# Nanobody substitutions against a DUF3806 domain-containing protein

The target is a DUF3806 domain-containing protein from Oceanospirillaceae.

Target sequence: MYDFKSQQNFEIWKDKIPQKIDSLKSRLGGAIDFQKSDLDVIQALGNWILESFENISDIKSSPDIWDELSCFLGEVYKAKIDGFWDINLDPNNKSDVYFSVPVVCKEPPVTCPSRTITTHISRKNPDFLIESVKKQMKRFGKL

Starting nanobody (both chains are numbered sequentially): EVQLVESGGGVVQPGGSLRLSCVASRIDYPLQIIAWYRQTPGNQRDWLATITRRRYATYADSVKGRFTVSRDNAKNTVYLQMNSLRPEDTALYYCRDIVEDYWGQGTLVTVSS

However plausible they seem, all structures and binding effects here are computed, not measured.

## Candidate 1

Problem: Binder Gln32 in CDR1 grazes target Ser62. Binder Thr52 in CDR2 packs against target Glu51 and Ser52 and hydrogen-bonds to the Glu51 backbone. What does Gln32Asn/Thr52Val do to predicted affinity?

Solution: It reduces it, and the starting design remains the baseline. No reliable pose emerges. Losing threonine's hydroxyl may matter, but the two substitutions cannot be separated.

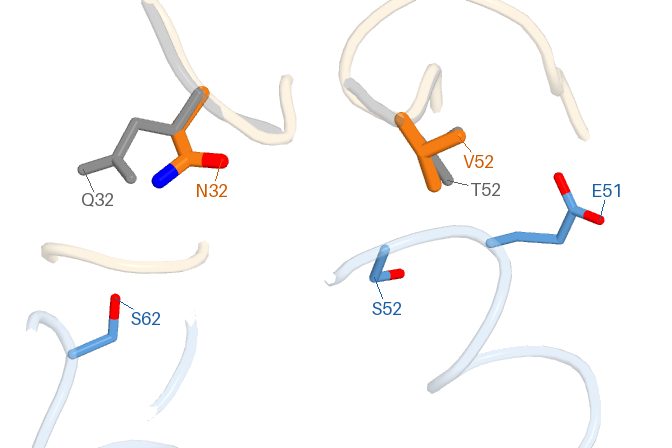
Gln32Asn/Thr52Val overlaid on the baseline pose, with old side chains gray, new ones orange and target Glu51, Ser52 and Ser62 blue. Each close-up shows one of several predicted models, with close polar atoms joined by dashes; the discussion ignores those that don't recur across predictions.

## Candidate 2

Problem: Binder Ile33 in CDR1 rests against target Trp48 and Ser52, and binder Arg54 in CDR2 against target Glu51. Is Ile33Asn/Arg54Lys harmful or helpful?

Solution: Helpful, the prediction suggests, and this becomes the baseline. Asn33 hydrogen-bonds to target Ser52. Lys54 keeps the Glu51 contact, hydrogen-bonds to the target's Leu50 backbone and forms a salt bridge with target Glu54. These polar contacts may outweigh the backbone hydrogen bonds that binder Thr52 and Arg53 lose.

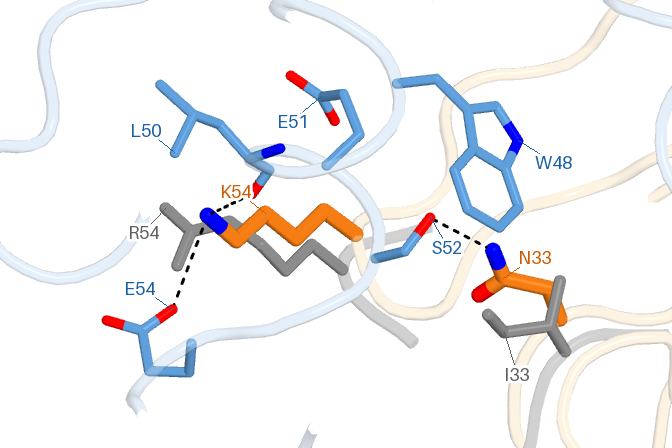
Ile33Asn/Arg54Lys beside target Trp48, Leu50, Glu51, Ser52 and Glu54.

## Candidate 3

Problem: Binder Asn33 hydrogen-bonds to target Ser52, and binder Arg53 in CDR2 forms a salt bridge with target Asp58. Is Asn33Arg/Arg53Asn likely to make the binder stickier?

Solution: No, it is predicted to be far less sticky, so the baseline stands. The binder finds no dependable pose. Arginine may crowd position 33, and neutral Asn53 cannot form a salt bridge.

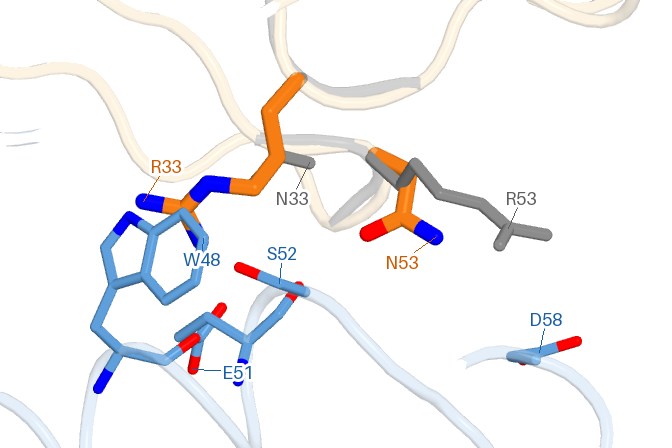
Asn33Arg/Arg53Asn overlaid on the baseline pose near target Ser52 and Asp58.

## Candidate 4

Problem: In the binder's CDR3, Arg96 hydrogen-bonds to the side chain and backbone of target Ser26 and leans on target Arg27. Binder Ile98 bonds to Arg27 through its own backbone and packs against it and target Trp48. How does Arg96Ile/Ile98Val affect expected affinity?

Solution: It lowers it sharply, and the baseline stays. The pose becomes uncertain. Isoleucine's side chain cannot hydrogen-bond to Ser26, and the shorter valine may pack less well.

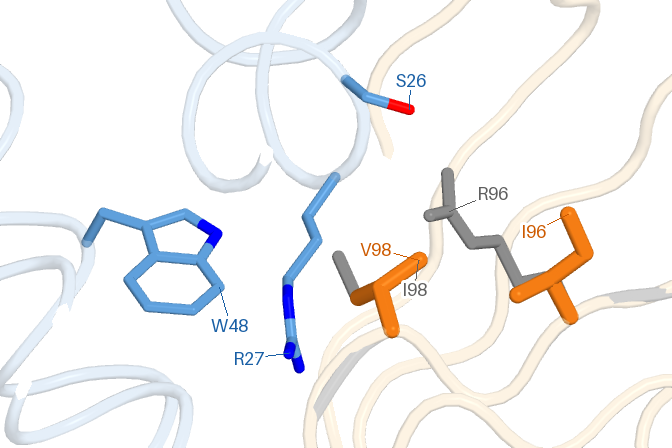
Arg96Ile/Ile98Val overlaid on the baseline pose near target Ser26, Arg27 and Trp48.

## Candidate 5

Problem: Binder Arg96 and Ile98 still hold target Ser26, Arg27 and Trp48. Does Arg96Asp/Ile98Tyr harm or help?

Solution: It does great harm in the model, yielding no trustworthy pose, and is dropped. Aspartate might seem a match for target Arg27, but it probably lacks arginine's reach to Ser26. Tyrosine's bulk could also contribute.

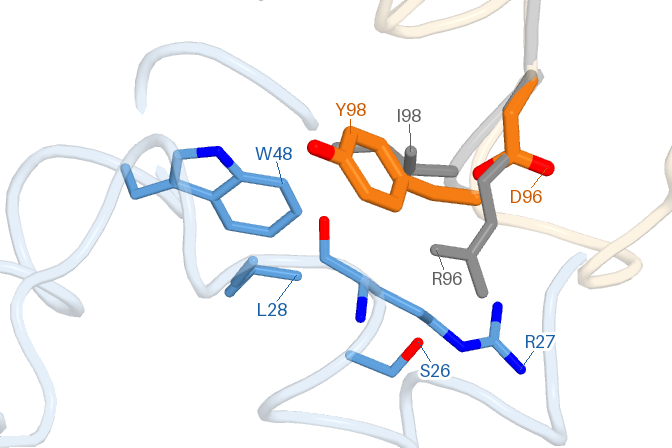
Arg96Asp/Ile98Tyr overlaid on the baseline pose near target Ser26, Arg27 and Trp48.

## Candidate 6

Problem: Binder Thr52 touches target Glu51, and binder Asp101 in CDR3 lies against target Arg27. Is Thr52Ile/Asp101Tyr likely to tighten binding?

Solution: No, predicted binding is much weaker, and the baseline holds. No clear pose forms. Removing a negative charge beside Arg27 may be costly, though Ile52 could share the blame.

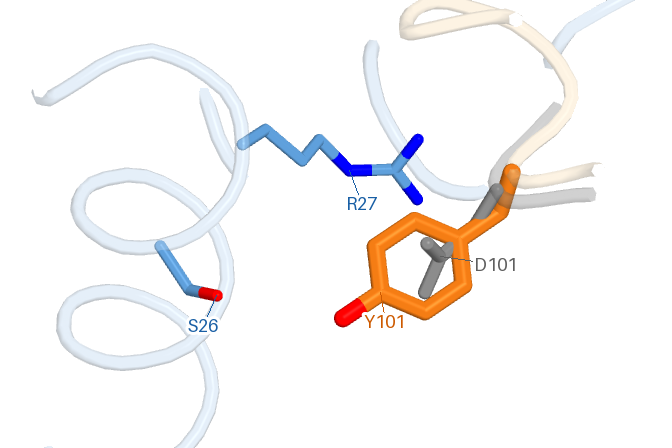
Asp101Tyr beside target Ser26 and Arg27.

## Candidate 7

Problem: Binder Asn33 hydrogen-bonds to target Ser52. Binder Val99 in CDR3 packs against target Phe53 and bonds through its backbone to target Arg27. What does Asn33Ile/Val99Thr do to computed affinity?

Solution: It reduces it, leaving the baseline in place. Ile33 packs against target Trp48 and Ser52 but makes no hydrogen bond. Thr99 keeps the backbone bond and loses Phe53, perhaps because a polar side chain suits that ring less well.

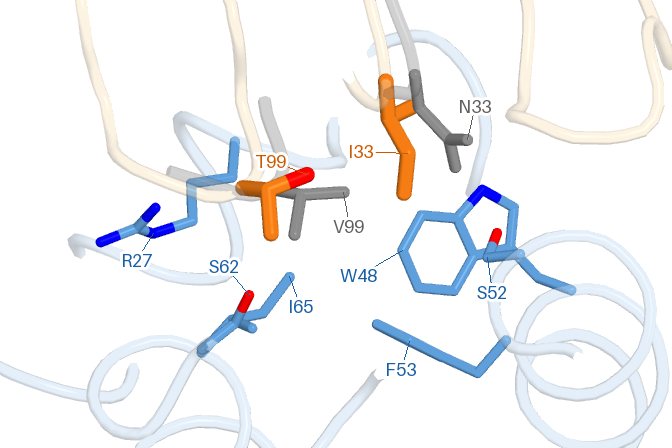
Asn33Ile/Val99Thr beside target Arg27, Trp48, Ser52 and Phe53.

## Candidate 8

Problem: Binder Asn33 engages target Ser52; binder Lys54, target Leu50, Glu51 and Glu54; and binder Arg96, target Ser26 and Arg27. Is Asn33Asp/Lys54Arg/Arg96Tyr harmful or helpful?

Solution: Very harmful, by prediction, so the baseline stays. The model cannot place the binder reliably. Three hydrogen-bonding side chains change together, and none can be singled out.

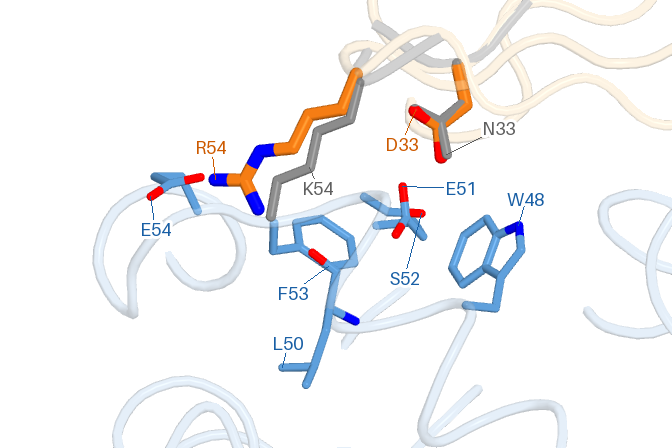
Asn33Asp and Lys54Arg overlaid on the baseline pose near target Leu50, Glu51, Ser52 and Glu54.

## Candidate 9

Problem: Binder Gln32 brushes target Ser62, binder Lys54 reaches target Leu50, Glu51 and Glu54, and binder Arg96 holds target Ser26 and Arg27. Is Gln32Leu/Lys54Thr/Arg96Ser likely to make the binder stickier?

Solution: No, it is expected to be far less sticky and is set aside. No convincing pose appears. Threonine and serine are probably too short to replace the two long, charged side chains.

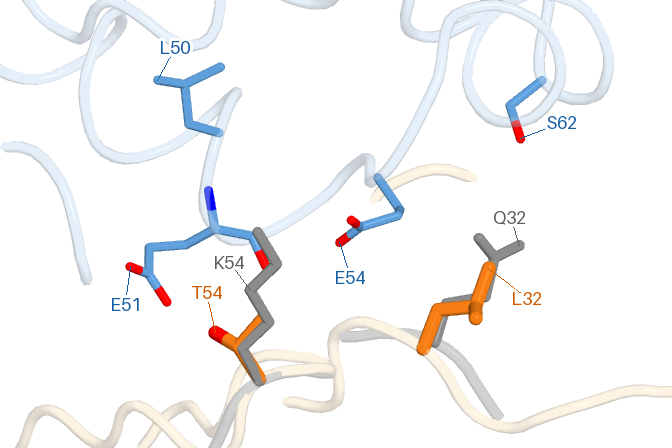
Gln32Leu and Lys54Thr overlaid on the baseline pose near target Leu50, Glu51, Glu54 and Ser62.

## Candidate 10

Problem: Binder Thr52 touches target Glu51, and binder Glu100 in CDR3 hydrogen-bonds to target Ser62. How does Thr52Leu/Glu100Lys affect predicted affinity?

Solution: It raises it, giving a new baseline. Leu52 packs against target Trp48 as well as Glu51, although binder Ile98 loses Trp48. Lys100 retains the Ser62 bond and adds one to the target's Ser61 backbone. Both longer side chains gain a partner, and either could explain the improvement.

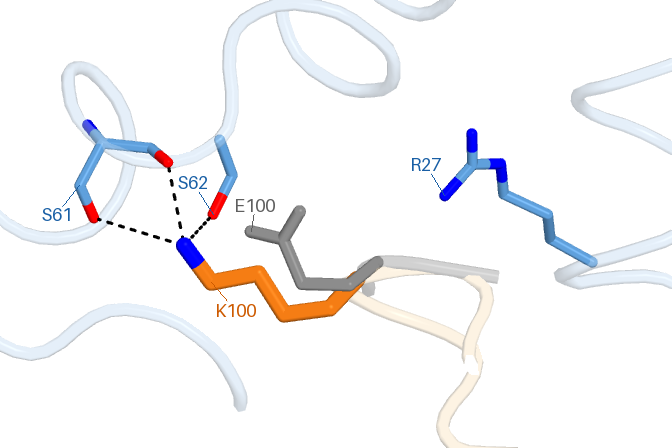
Glu100Lys beside target Arg27, Ser61 and Ser62.

## Candidate 11

Problem: Binder Ile98 and Val99 both bond through their backbones to target Arg27, while packing against target Arg27 and Phe53, respectively. Does Ile98His/Val99Tyr harm or help?

Solution: It does severe harm in the prediction, and the baseline stands. The pose is unresolved. The rings may not fit where the loop's backbone must approach Arg27 closely.

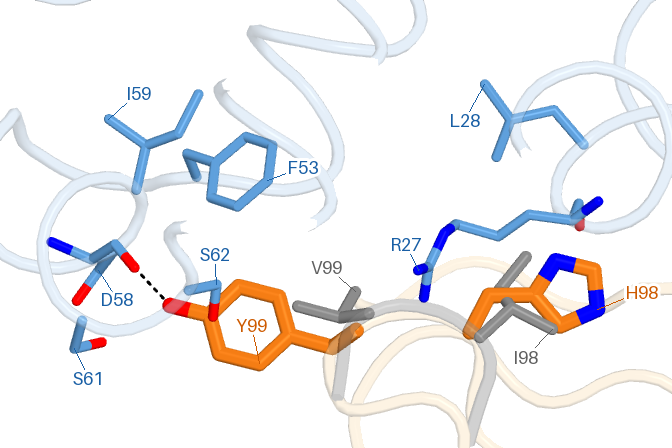
Ile98His/Val99Tyr beside target Arg27, Leu28 and Phe53.

## Candidate 12

Problem: Binder Leu52 packs against target Trp48 and Glu51. Is Leu52Arg likely to strengthen binding?

Solution: No, modelled binding is far weaker, so leucine stays. Arg52 touches Trp48 and gains a salt bridge with Glu51, but binder Lys54 loses its bond to the target's Leu50 backbone. A long, charged side chain here may disturb its neighbors more than the salt bridge repays.

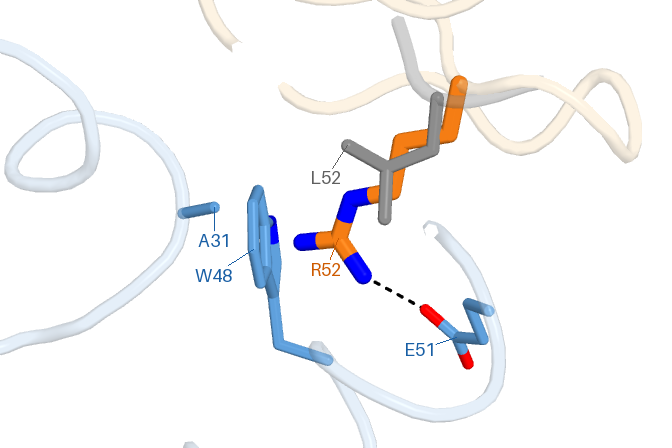
Leu52Arg beside target Ala31, Trp48 and Glu51.

## Candidate 13

Problem: Binder Asn33 hydrogen-bonds to target Ser52. Binder Lys54 bonds to the target's Leu50 backbone and rests on target Glu51. What does Asn33Ile/Lys54Arg do to expected affinity?

Solution: It cuts it sharply, and the baseline is kept. Ile33 trades the hydrogen bond for packing against target Trp48 and Ser52, Arg54 makes no lasting contact, and binder Leu52 loses Trp48. Positive charge alone seems insufficient at position 54.

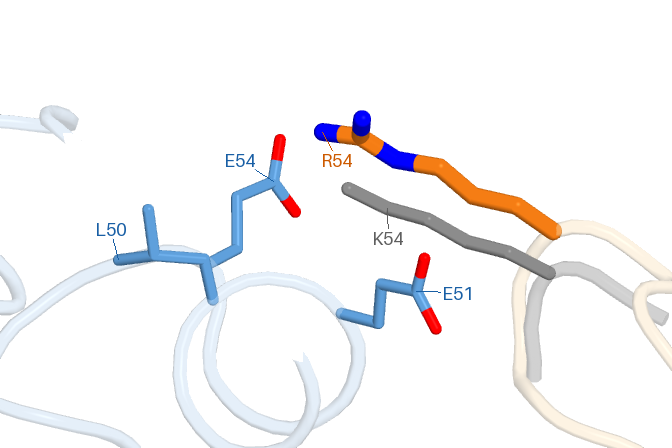
Lys54Arg beside target Leu50, Glu51 and Glu54.

## Candidate 14

Problem: Binder Arg55 in CDR2 makes no consistent contact with the target. Is Arg55Gly harmful or helpful?

Solution: Helpful, according to the model, and it joins the baseline. Gly55 makes no steady contact either, so the contacts do not explain the gain.

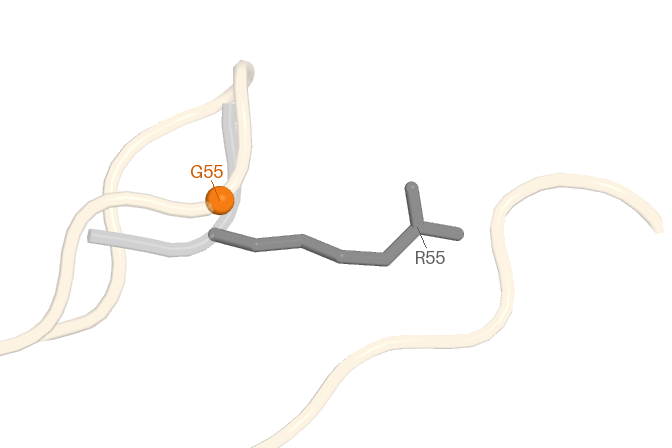
Arg55Gly, with no target residue close enough to be drawn.

## Candidate 15

Problem: Binder Gln32 and Ile34 in CDR1 have no stable target contacts, while binder Thr58 in CDR2 skims target Gly30 and Ala31. Is Gln32Lys/Ile34Thr/Thr58Ser likely to make the binder stickier?

Solution: Yes, it is predicted to be stickier and becomes the baseline. Ser58 settles against Ala31, while Lys32 and Thr34 make no steady contact. Binder Trp47 gains target Gly29, and binder Asn33 shifts its bond to the target's Ser52 backbone. Binder Lys54 loses its bonds to target Leu50 and Glu54. The binder may sit slightly differently, but no single substitution can be credited.

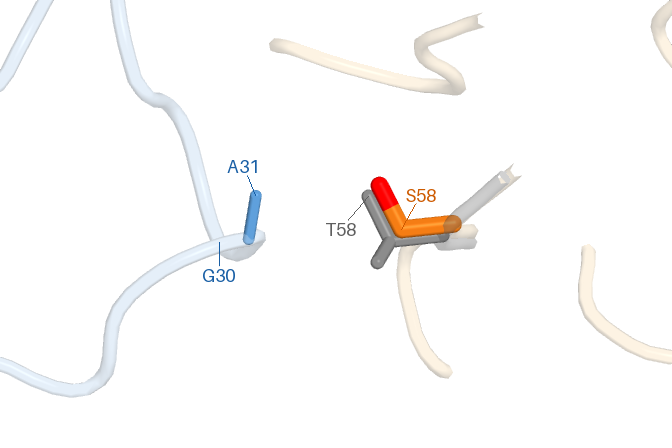
Thr58Ser beside target Gly30 and Ala31.

## The final design

Candidate 15 is the best overall, with a confidently modelled interface and far better predicted binding than the start. It carries Gln32Lys/Ile33Asn/Ile34Thr/Thr52Leu/Arg54Lys/Arg55Gly/Thr58Ser/Glu100Lys.

Final sequence: EVQLVESGGGVVQPGGSLRLSCVASRIDYPLKNTAWYRQTPGNQRDWLATILRKGYASYADSVKGRFTVSRDNAKNTVYLQMNSLRPEDTALYYCRDIVKDYWGQGTLVTVSS

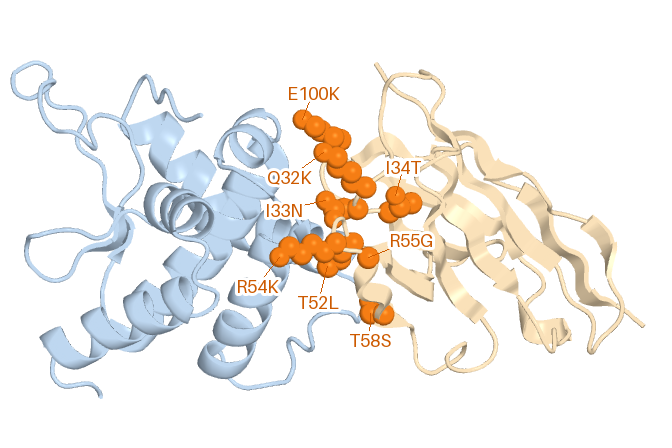
The final complex, with the target pale blue, the binder pale orange and side chains that differ from the start as orange spheres.

## What the target wants

The predictions favor a CDR3 that grips target Ser26 and Arg27, using Arg96 for hydrogen bonds, Asp101 beside Arg27, and the backbones of Ile98 and Val99. Those two compact hydrophobic side chains cover target Trp48 and Phe53, while binder Lys100 reaches target Ser61 and Ser62.

Along the target's Trp48 to Glu54 stretch, they favor small, polar Asn33, hydrophobic Leu52, hydrogen-bonding Arg53 and lysine at binder position 54. Binder Trp47 and the small Ser58 pack against the target's Gly29 to Ala31 loop, and glycine is preferred to arginine at binder position 55.

The predictions argue against arginine at binder position 52, even with its salt bridge. They also disfavor replacing binder Arg96 or Asn33, putting rings at 98 or 99, and returning to arginine at 54, although these changes appear only in combinations.